# Tuning a minibinder against a winged helix-turn-helix protein

The target is a winged helix-turn-helix domain-containing protein from Alteromonadaceae.

Target sequence: MKDDTTPNNGCNANPNKQDTSAATQRNQIIAFINKHQSANTPEIRRIGIMAPAPRIFELRQQGYKIEKVLERYTDEEGKTHSGVARYYFANNPPANLFDSEVIAA

Starting minibinder: SSLKEMKLFLKKLIKLIENDKVDKLLSIIKDVYKAIPIPKDDMIDSLKKIKNLNETNKKKLIFLVKDIVYGFIPDEFFKSPKFKEIFKKLQ

Folding the sequences together gives this model.
């Protein structure tokens, strides 16, 4: 048994490995939304998922009812971005979903 | 902000879908993919899985392109000269 480097093992090692597979990324998005009630694109990228659109598409194919609104987001540099998608599960929408700064998708 | 450009681009992409122009849609998305600095290795594969444009698949594809425009492409891209070049292909 190897707790070190299998399967394949990049530098050390893998397990260090965070599984960056699509399945792992989908589960990470689900967990994030369950914990925080929603996720926008920068938040999804901050947890290491650089291409959210394919993951959201796959989750919808799997039967998850994921809705989206557009919002304004100010990044850490103070730049404002509009048209940023914020995703939530339709059966548990965030309480403040339609506060100011939200633009219907 | 880039919201007006994003909405106009999306409208053109949806029109391609409604007119069954999947090859043109893929060509446009590939051009965007090449022009943005974000890892993007499986999005084209997701688009290719939608091979048959019945009404259900058109709706799925519309949701996907909405997520590409609003949930993937950096908003600064829509002000760039490269976007303007790509957008001319949709005129």
């Amino acid at each position: 048994m190897k707790d070190d480097t299998t399967p394949n093992n990049g530098c050390n090692a893998n397990p260090n490995k965070q599984d960056t597979s699509a399945a792992t990324q989908r589960n990470q998005i689900i967990a994030f939304i369950n914990k925080h009630q929603s996720a926008n694109t920068p938040e999804i990228r901050r947890i290491g998922i650089m291409a959210p659109a394919p993951r959201i598409f796959e989750l919808r194919q799997q039967g998850y009812k994921i809705e989206k609104v557009l919002e304004r987001y100010t990044d850490e540099e103070g730049k404002t971005h509009s048209g940023v998608a914020r995703y939530y599960f339709a059966n548990n929408p965030p309480a403040n979903l339609f506060d100011s700064e939200v633009i219907a998708a | 902000s880039s919201l007006k450009e994003m909405k106009l681009f999306l409208k053109k992409l949806i029109k391609l879908i409604e007119n069954d122009k999947v090859d043109k849609l893929l060509s446009i998305i590939k051009d965007v993919y090449k022009a943005i600095p974000i890892p993007k290795d499986d999005m084209i594969d997701s688009l290719k899985k939608i091979k048959n444009l019945n009404e259900t698949n058109k709706k799925k594809l519309i949701f996907l392109v909405k997520d590409i425009v609003y949930g993937f492409i950096p908003d600064e891209f829509f002000k760039s000269p490269k976007f303007k070049e790509i957008f001319k292909k949709l005129q």

All structures and effects described here come from a prediction model rather than measurement, and real binding may differ.

## Helix 4 and the target's strands

The first swap is Y70F, in the binder's fourth helix. Tyr70 packs against the target's Leu70 and forms a backbone hydrogen bond with its Ala85. The variant is strongly disfavored by the calculation, and the starting design stays. No reliable complex emerges, and the contacts don't explain why removing a hydroxyl costs so much.

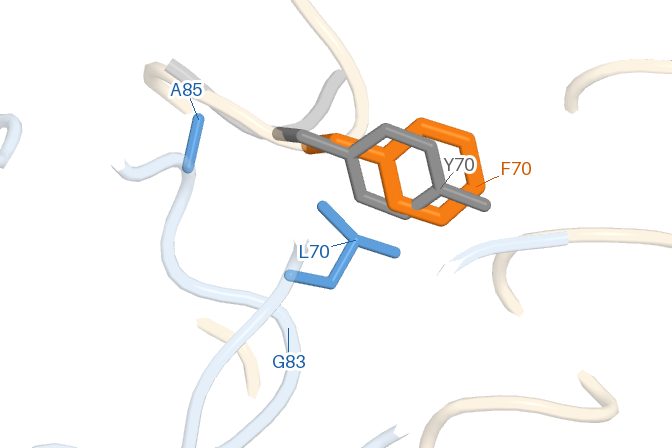
Y70F beside the target's Leu70, Gly83 and Ala85, with the old side chain gray, the new one orange and target residues blue. In every panel, a dashed line is a polar contact in that particular model; the text counts only contacts that most of the models share.

F63E and L64F change neighbors on the same helix. Phe63 only grazes the target's Arg60, while Leu64 rests on its Phe57. This variant is predicted to bind far better and becomes the best design so far. Phe64 covers the target's Ala53 and Pro54 as well as Phe57, and Glu63 lightly touches its Arg60 and Lys68. Broader nonpolar packing and a negative charge near basic residues could both help, but their shares can't be separated.

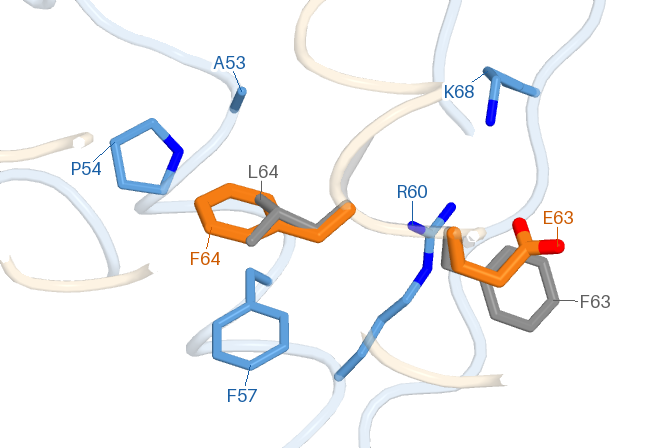
L64F and F63E with the target's Ala53, Pro54, Phe57, Arg60 and Lys68.

Next come D67N and Y70T. Asp67 forms salt bridges with the target's Arg60 and Lys68, packs on its Ala53 and Tyr87, and hydrogen bonds to that tyrosine. Tyr70 still meets the target's Leu70 and Ala85. The pair underperforms badly in silico and is dropped. The model finds no dependable pose, plausibly because asparagine lacks the charge for salt bridges, or because threonine offers less packing surface than a ring.

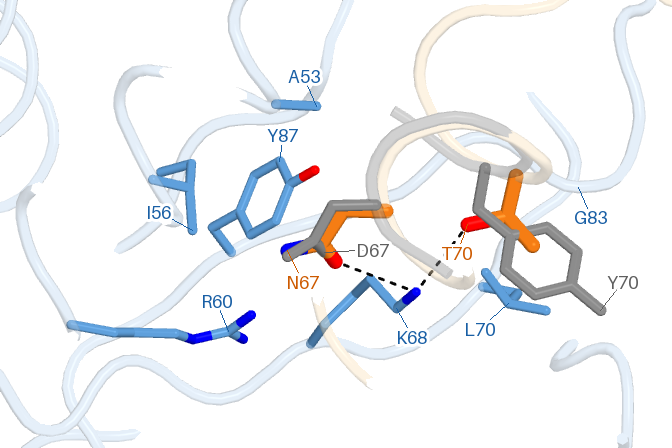
D67N and Y70T among target residues including Arg60, Lys68, Leu70 and Tyr87.

Another variant combines G71E with D75V. Gly71 lies in light contact with the target's Thr41, Arg45, Pro52, Ala53, Ala85 and Tyr87, while Asp75, in helix 5, packs and hydrogen bonds with its His81. Predicted binding is far worse, so neither swap is kept. There is no trustworthy pose to inspect, but glutamate may not fit the space around glycine, and valine's side chain cannot hydrogen bond.

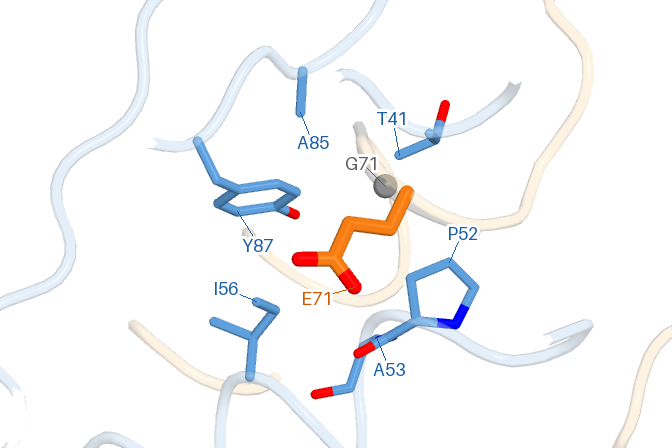
G71E laid onto the earlier design's pose, near the target's Thr41, Pro52, Ala53, Ile56, Ala85 and Tyr87.

## Around the rim of the interface

L3Q alters helix 1, where Leu3 brushes the target's Leu70, Ser82 and Gly83. The swap is computed to be unfavorable and is left behind. Gln3 packs on Ser82, but the binder's Ser1 loses its hydrogen bond to that same residue, which may outweigh the new contact.

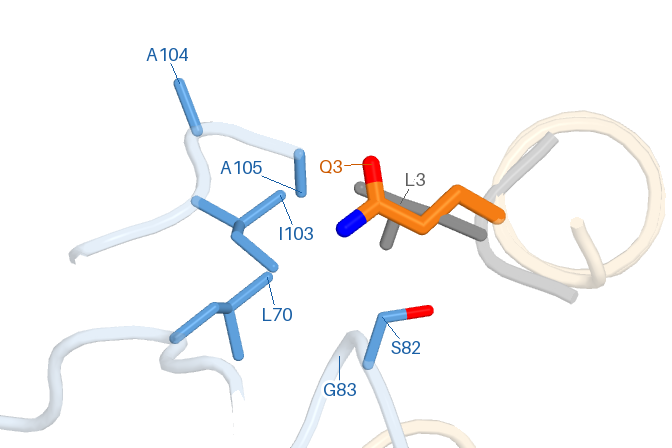
L3Q near target residues including Leu70, Ser82 and Gly83.

K60A is then paired with G71E. The binder's Lys60 hydrogen bonds to the target's Gln61, and Gly71 sits close against the target's surface. The calculation heavily disfavors this variant, and it is discarded. Again no convincing complex forms. G71E is common to this variant and the one with D75V, which points to crowding at position 71, though alanine also gives up the side-chain bond to Gln61.

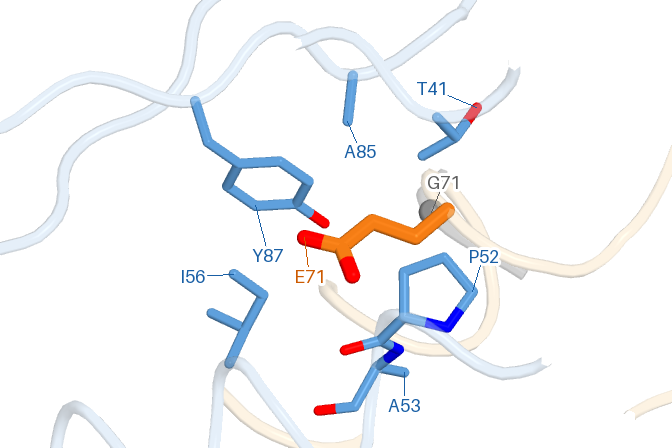
G71E overlaid on the earlier design's pose, with the target's Thr41, Pro52, Ala53, Ile56, Ala85 and Tyr87.

K60H and E76R replace the lysine bonded to the target's Gln61 and a glutamate that skims its Lys79 and His81. The variant is predicted to bind much worse and is set aside. His60 keeps the Gln61 bond and adds packing on the target's Phe57 and Arg60, but Arg76 finds no stable partner. The binder's Ser1 and Asp75 also lose their hydrogen bonds to Ser82 and His81. A positive charge near the target's Lys79 might unsettle that edge, although either swap could be responsible.

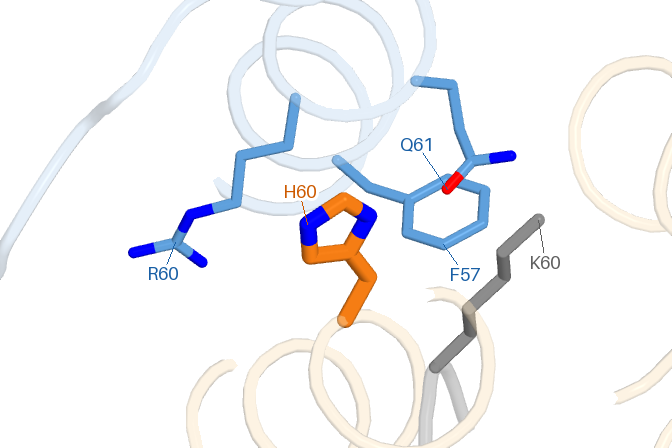
K60H beside the target's Phe57, Arg60 and Gln61.

I38S shrinks a binder loop residue that makes glancing contact with the target's Arg45 and Met50. The calculation sees essentially no difference, so Ile38 stays. Ser38 has no lasting contact, while the binder's Asp41 picks up packing on the target's Ala51. The isoleucine probably contributes little here.

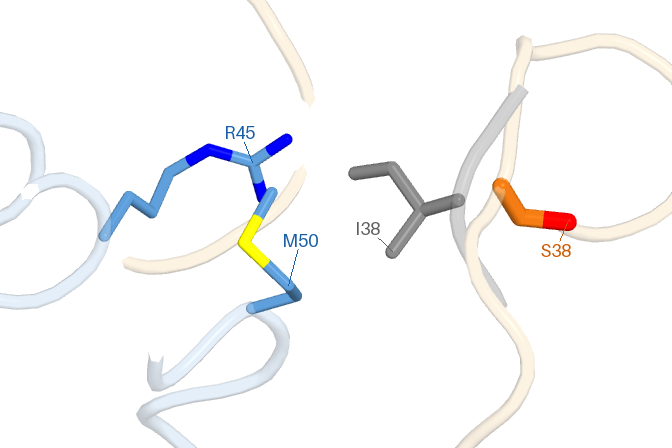
I38S with the target's Arg45 and Met50.

## The end of helix 4

K66S now accompanies Y70F. Lys66 just reaches the target's Lys68, and Tyr70 contacts its Leu70 and Ala85. The variant outperforms the best design so far in silico, and both swaps carry forward. Ser66 hydrogen bonds to Lys68, while Phe70 keeps the backbone bond to Ala85 and packs on the target's Lys68, Leu70 and Gly83. The binder's Asp41 also settles against Ala51.

Replacing a like charge with a hydrogen bond partner makes chemical sense. Yet Y70F alone was strongly disfavored in the starting design, so its effect seems to depend on its surroundings, which now include Glu63, Phe64 and Ser66.

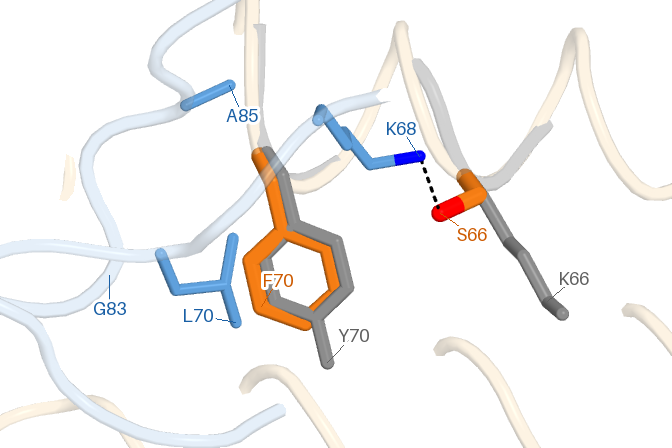
Y70F and K66S with the target's Lys68, Leu70, Gly83 and Ala85.

F64L and F70W resize two nonpolar residues. Phe64 spans the target's Ala53, Pro54 and Phe57, and Phe70 lies against its Lys68, Leu70 and Gly83. Binding is predicted to be worse, and both phenylalanines remain. Leu64 reaches only Phe57. Trp70 keeps the backbone bond but trades packing on Lys68 for Ala85, and the binder's Met6 loses Gly83. Thinner coverage at 64 or excess bulk at 70 could account for the decline.

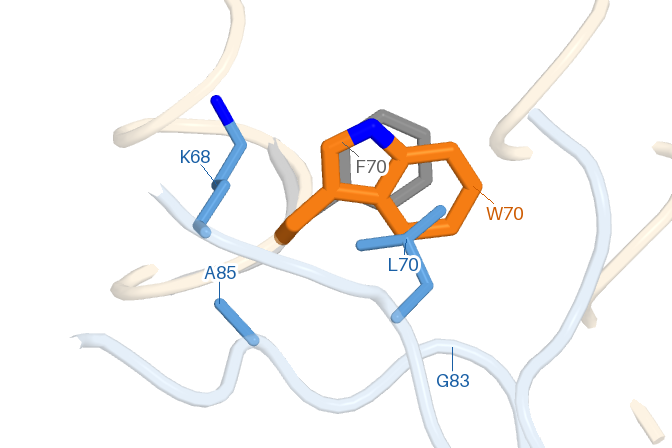
F70W against the target's Lys68, Leu70, Gly83 and Ala85.

With F72D, a ring gives way to a short acid. Phe72 packs on the target's Ala51 and hydrogen bonds through its backbone to the target's Arg45. The calculation favors the swap, making this the best design so far. Asp72 retains both interactions, packs on Ala53 and adds a hydrogen bond to Ala53's backbone. That alanine is near the start of a target helix, where free backbone NH groups welcome a carboxylate, a likely reason for the gain.

Elsewhere, the binder's Lys7 forms a salt bridge with the target's Glu101, and Ile38 takes over from Asp41 against Ala51. The binder's Asp42 packs on Pro54 and no longer sits close to the like-charged Glu58.

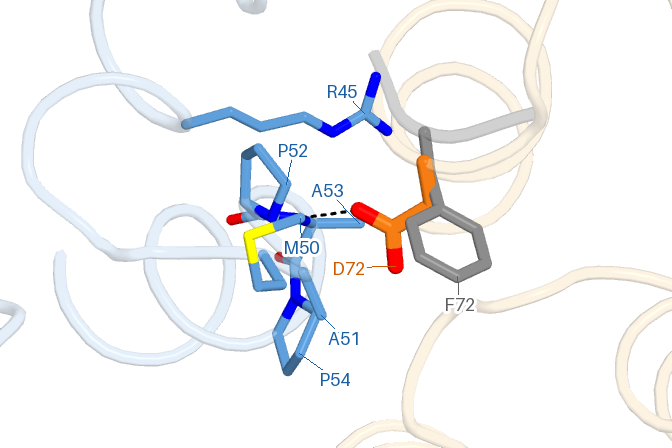
F72D beside the target's Arg45 and the stretch from Met50 to Pro54.

F70Y restores the hydroxyl to a ring that now packs on the target's Lys68, Leu70, Gly83 and Ile103. It is computed to be highly unfavorable, so Phe70 stays. The model cannot place this variant with confidence. Since tyrosine was accommodated in earlier designs, the hydroxyl is presumably a problem only in this altered setting, and the contacts don't show why.

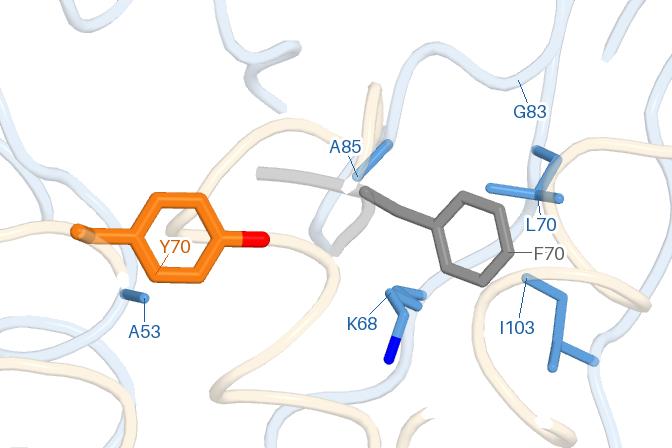
F70Y laid onto the earlier design's pose, among target residues including Lys68, Leu70, Gly83 and Ile103.

## Helix 3 and the nearby loop

S46W comes with F64L. Ser46, in the binder's helix 3, touches the target's Phe57, and Phe64 covers its Ala53, Pro54 and Phe57. Predicted binding is about level, and the variant is not adopted. Trp46 packs on Phe57 and Glu58 and hydrogen bonds to the latter. Leu64 reaches only Phe57, but the binder's Met43 moves onto Ala53 and Pro54. Its Asp42, meanwhile, stops packing on the target's Arg55 and nears Glu58 again. The gains and losses may simply cancel.

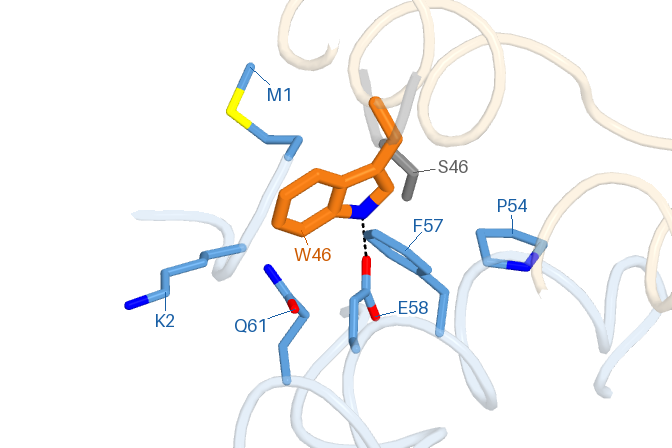
S46W with target residues including Pro54, Phe57, Glu58 and Gln61.

I38V trims the loop residue now resting on the target's Ala51. The swap is roughly neutral in silico, and isoleucine is retained. Valine makes the same contact, suggesting that the extra carbon is dispensable. The binder's Lys7, Ile62 and Phe70 lose their respective contacts with Glu101, Ala105 and Ile103, so this tail of the target seems to matter little.

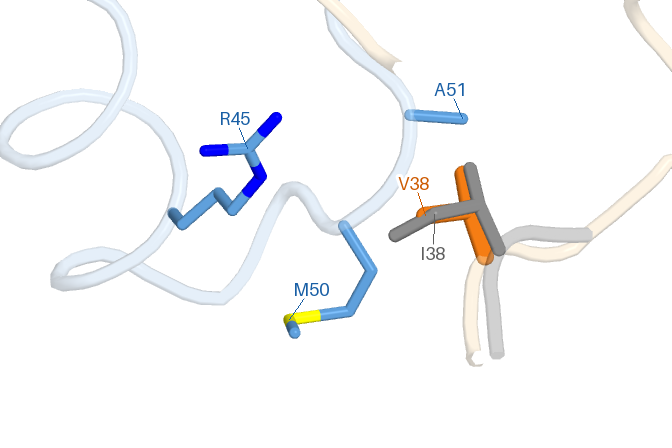
I38V near the target's Arg45, Met50 and Ala51.

## Helices 1, 4 and 5

L3R is tested with S66T. Leu3 loosely contacts the target's Leu70, Ser82, Gly83 and Glu101, and Ser66 hydrogen bonds to its Lys68. The variant underperforms by a wide margin in silico and is not kept. Neither new residue holds a contact, and the binder's Asp42 loses Pro54, while its Lys7 and Ile62 leave the target's tail. Threonine's extra methyl may misalign the hydroxyl, or arginine may suit the site poorly.

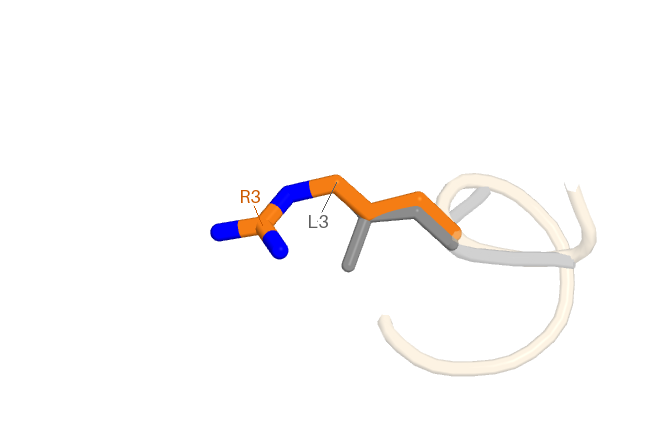
L3R with the old binder laid onto the new pose, where no target residue is close enough to be drawn.

In M6E with K60Y, the outgoing methionine packs on the target's Gly83 and the lysine bonds to its Gln61. The pair is strongly disfavored by the calculation and goes no further. The binder shifts position, leaving Glu6 scarcely on Gly83, while Tyr60 packs on Phe57 and Gln61 without the hydrogen bond. The binder's Asp42 loses packing on Pro54 and Arg55, and Lys7 its salt bridge. Either a charge at a packing site or a bulky ring could drive the move.

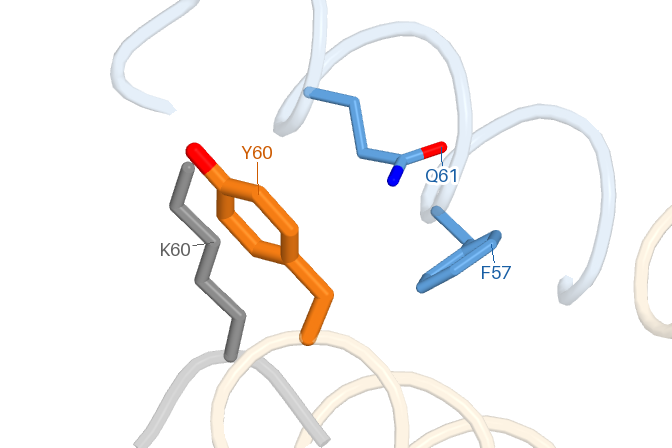
K60Y beside the target's Phe57 and Gln61.

L3I and F70K change the lightly engaged leucine and the ring lying on the target's Lys68, Leu70, Gly83 and Ile103. Far worse binding is predicted, and the best design so far stands. Neither replacement keeps a steady contact, and the pose moves. The binder's Tyr33 gains Ala51 and Pro54, and its Glu63 pairs with Lys68, but Asp42 loses packing and Lys7 its salt bridge. A lysine at 70 probably fits poorly between a leucine and another positive charge, though L3I may contribute.

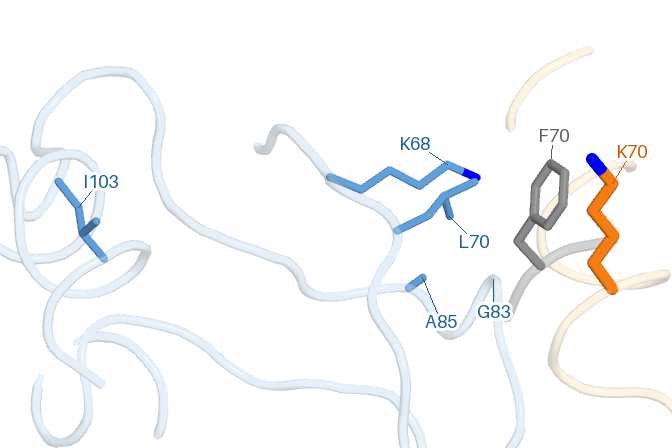
F70K with the target's Lys68, Leu70, Gly83, Ala85 and Ile103.

F70I and D75Y replace that same ring and the aspartate bonded to the target's His81. The combination is computed to be very unfavorable and is dropped. Ile70 packs on the target's Lys68, Leu70 and Ala85 but misses Gly83 and Ile103. Tyr75 packs on His81 and Ser82 without a hydrogen bond, and the backbone of the binder's Gly71 switches from Arg45 to Thr41. The added packing apparently cannot make up for what is lost.

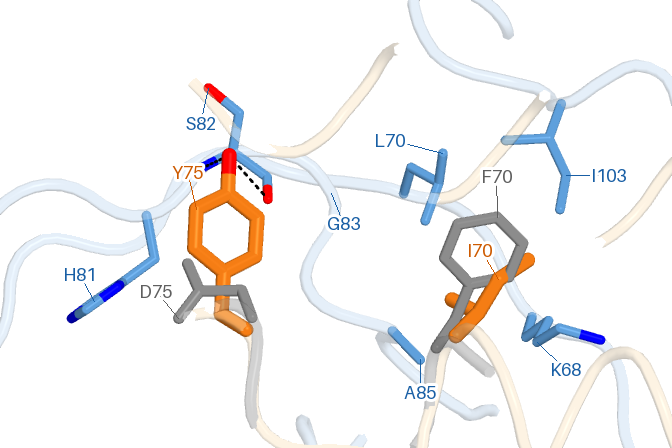
F70I and D75Y among target residues including Lys68, Leu70, His81, Ser82 and Ala85.

## What the target wants

The best design overall carries F63E, L64F, K66S, Y70F and F72D. It has a confidently modelled interface and is predicted to bind far better than the starting design.

Final sequence: SSLKEMKLFLKKLIKLIENDKVDKLLSIIKDVYKAIPIPKDDMIDSLKKIKNLNETNKKKLIEFVSDIVFGDIPDEFFKSPKFKEIFKKLQ

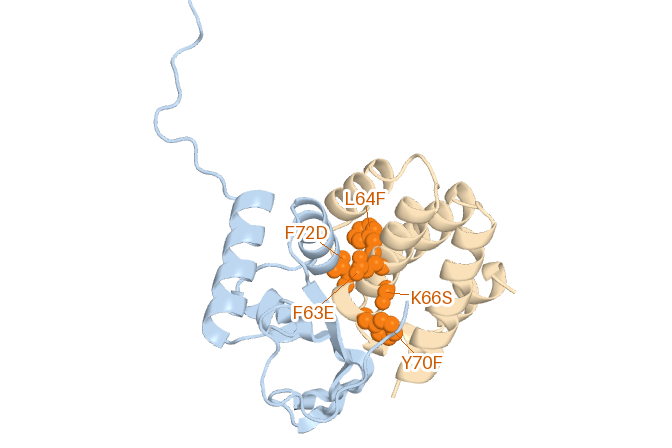
The final complex, with the target pale blue, the binder pale orange and side chains changed from the start as orange spheres.

The predictions favor an interface built on binder helix 4. Acids at 63 and 67 pair with the target's Arg60, and Asp67 also engages Lys68 and Tyr87. Phenylalanine at 64 covers the target's Ala53, Pro54 and Phe57, though leucine is tolerated alongside Trp46. Serine at 66 offers Lys68 a hydrogen bond. Position 70 suits an aromatic ring, with phenylalanine preferred in the final setting. Glycine at 71 allows a close approach, and aspartate at 72, the only gain traced to a single swap, bonds to the backbone of the target's Ala53.

Around this core, the calculations favor keeping the binder's Leu3 and Met6 near the target's Gly83, Asp42 on Arg55, Lys60 on Gln61 and Asp75 on His81. Position 38 is forgiving. The changes to avoid are glutamine at 3 and, on the weaker evidence of paired swaps, a large side chain at 71, loss of the acid at 67 or 75, and a nonaromatic residue at 70.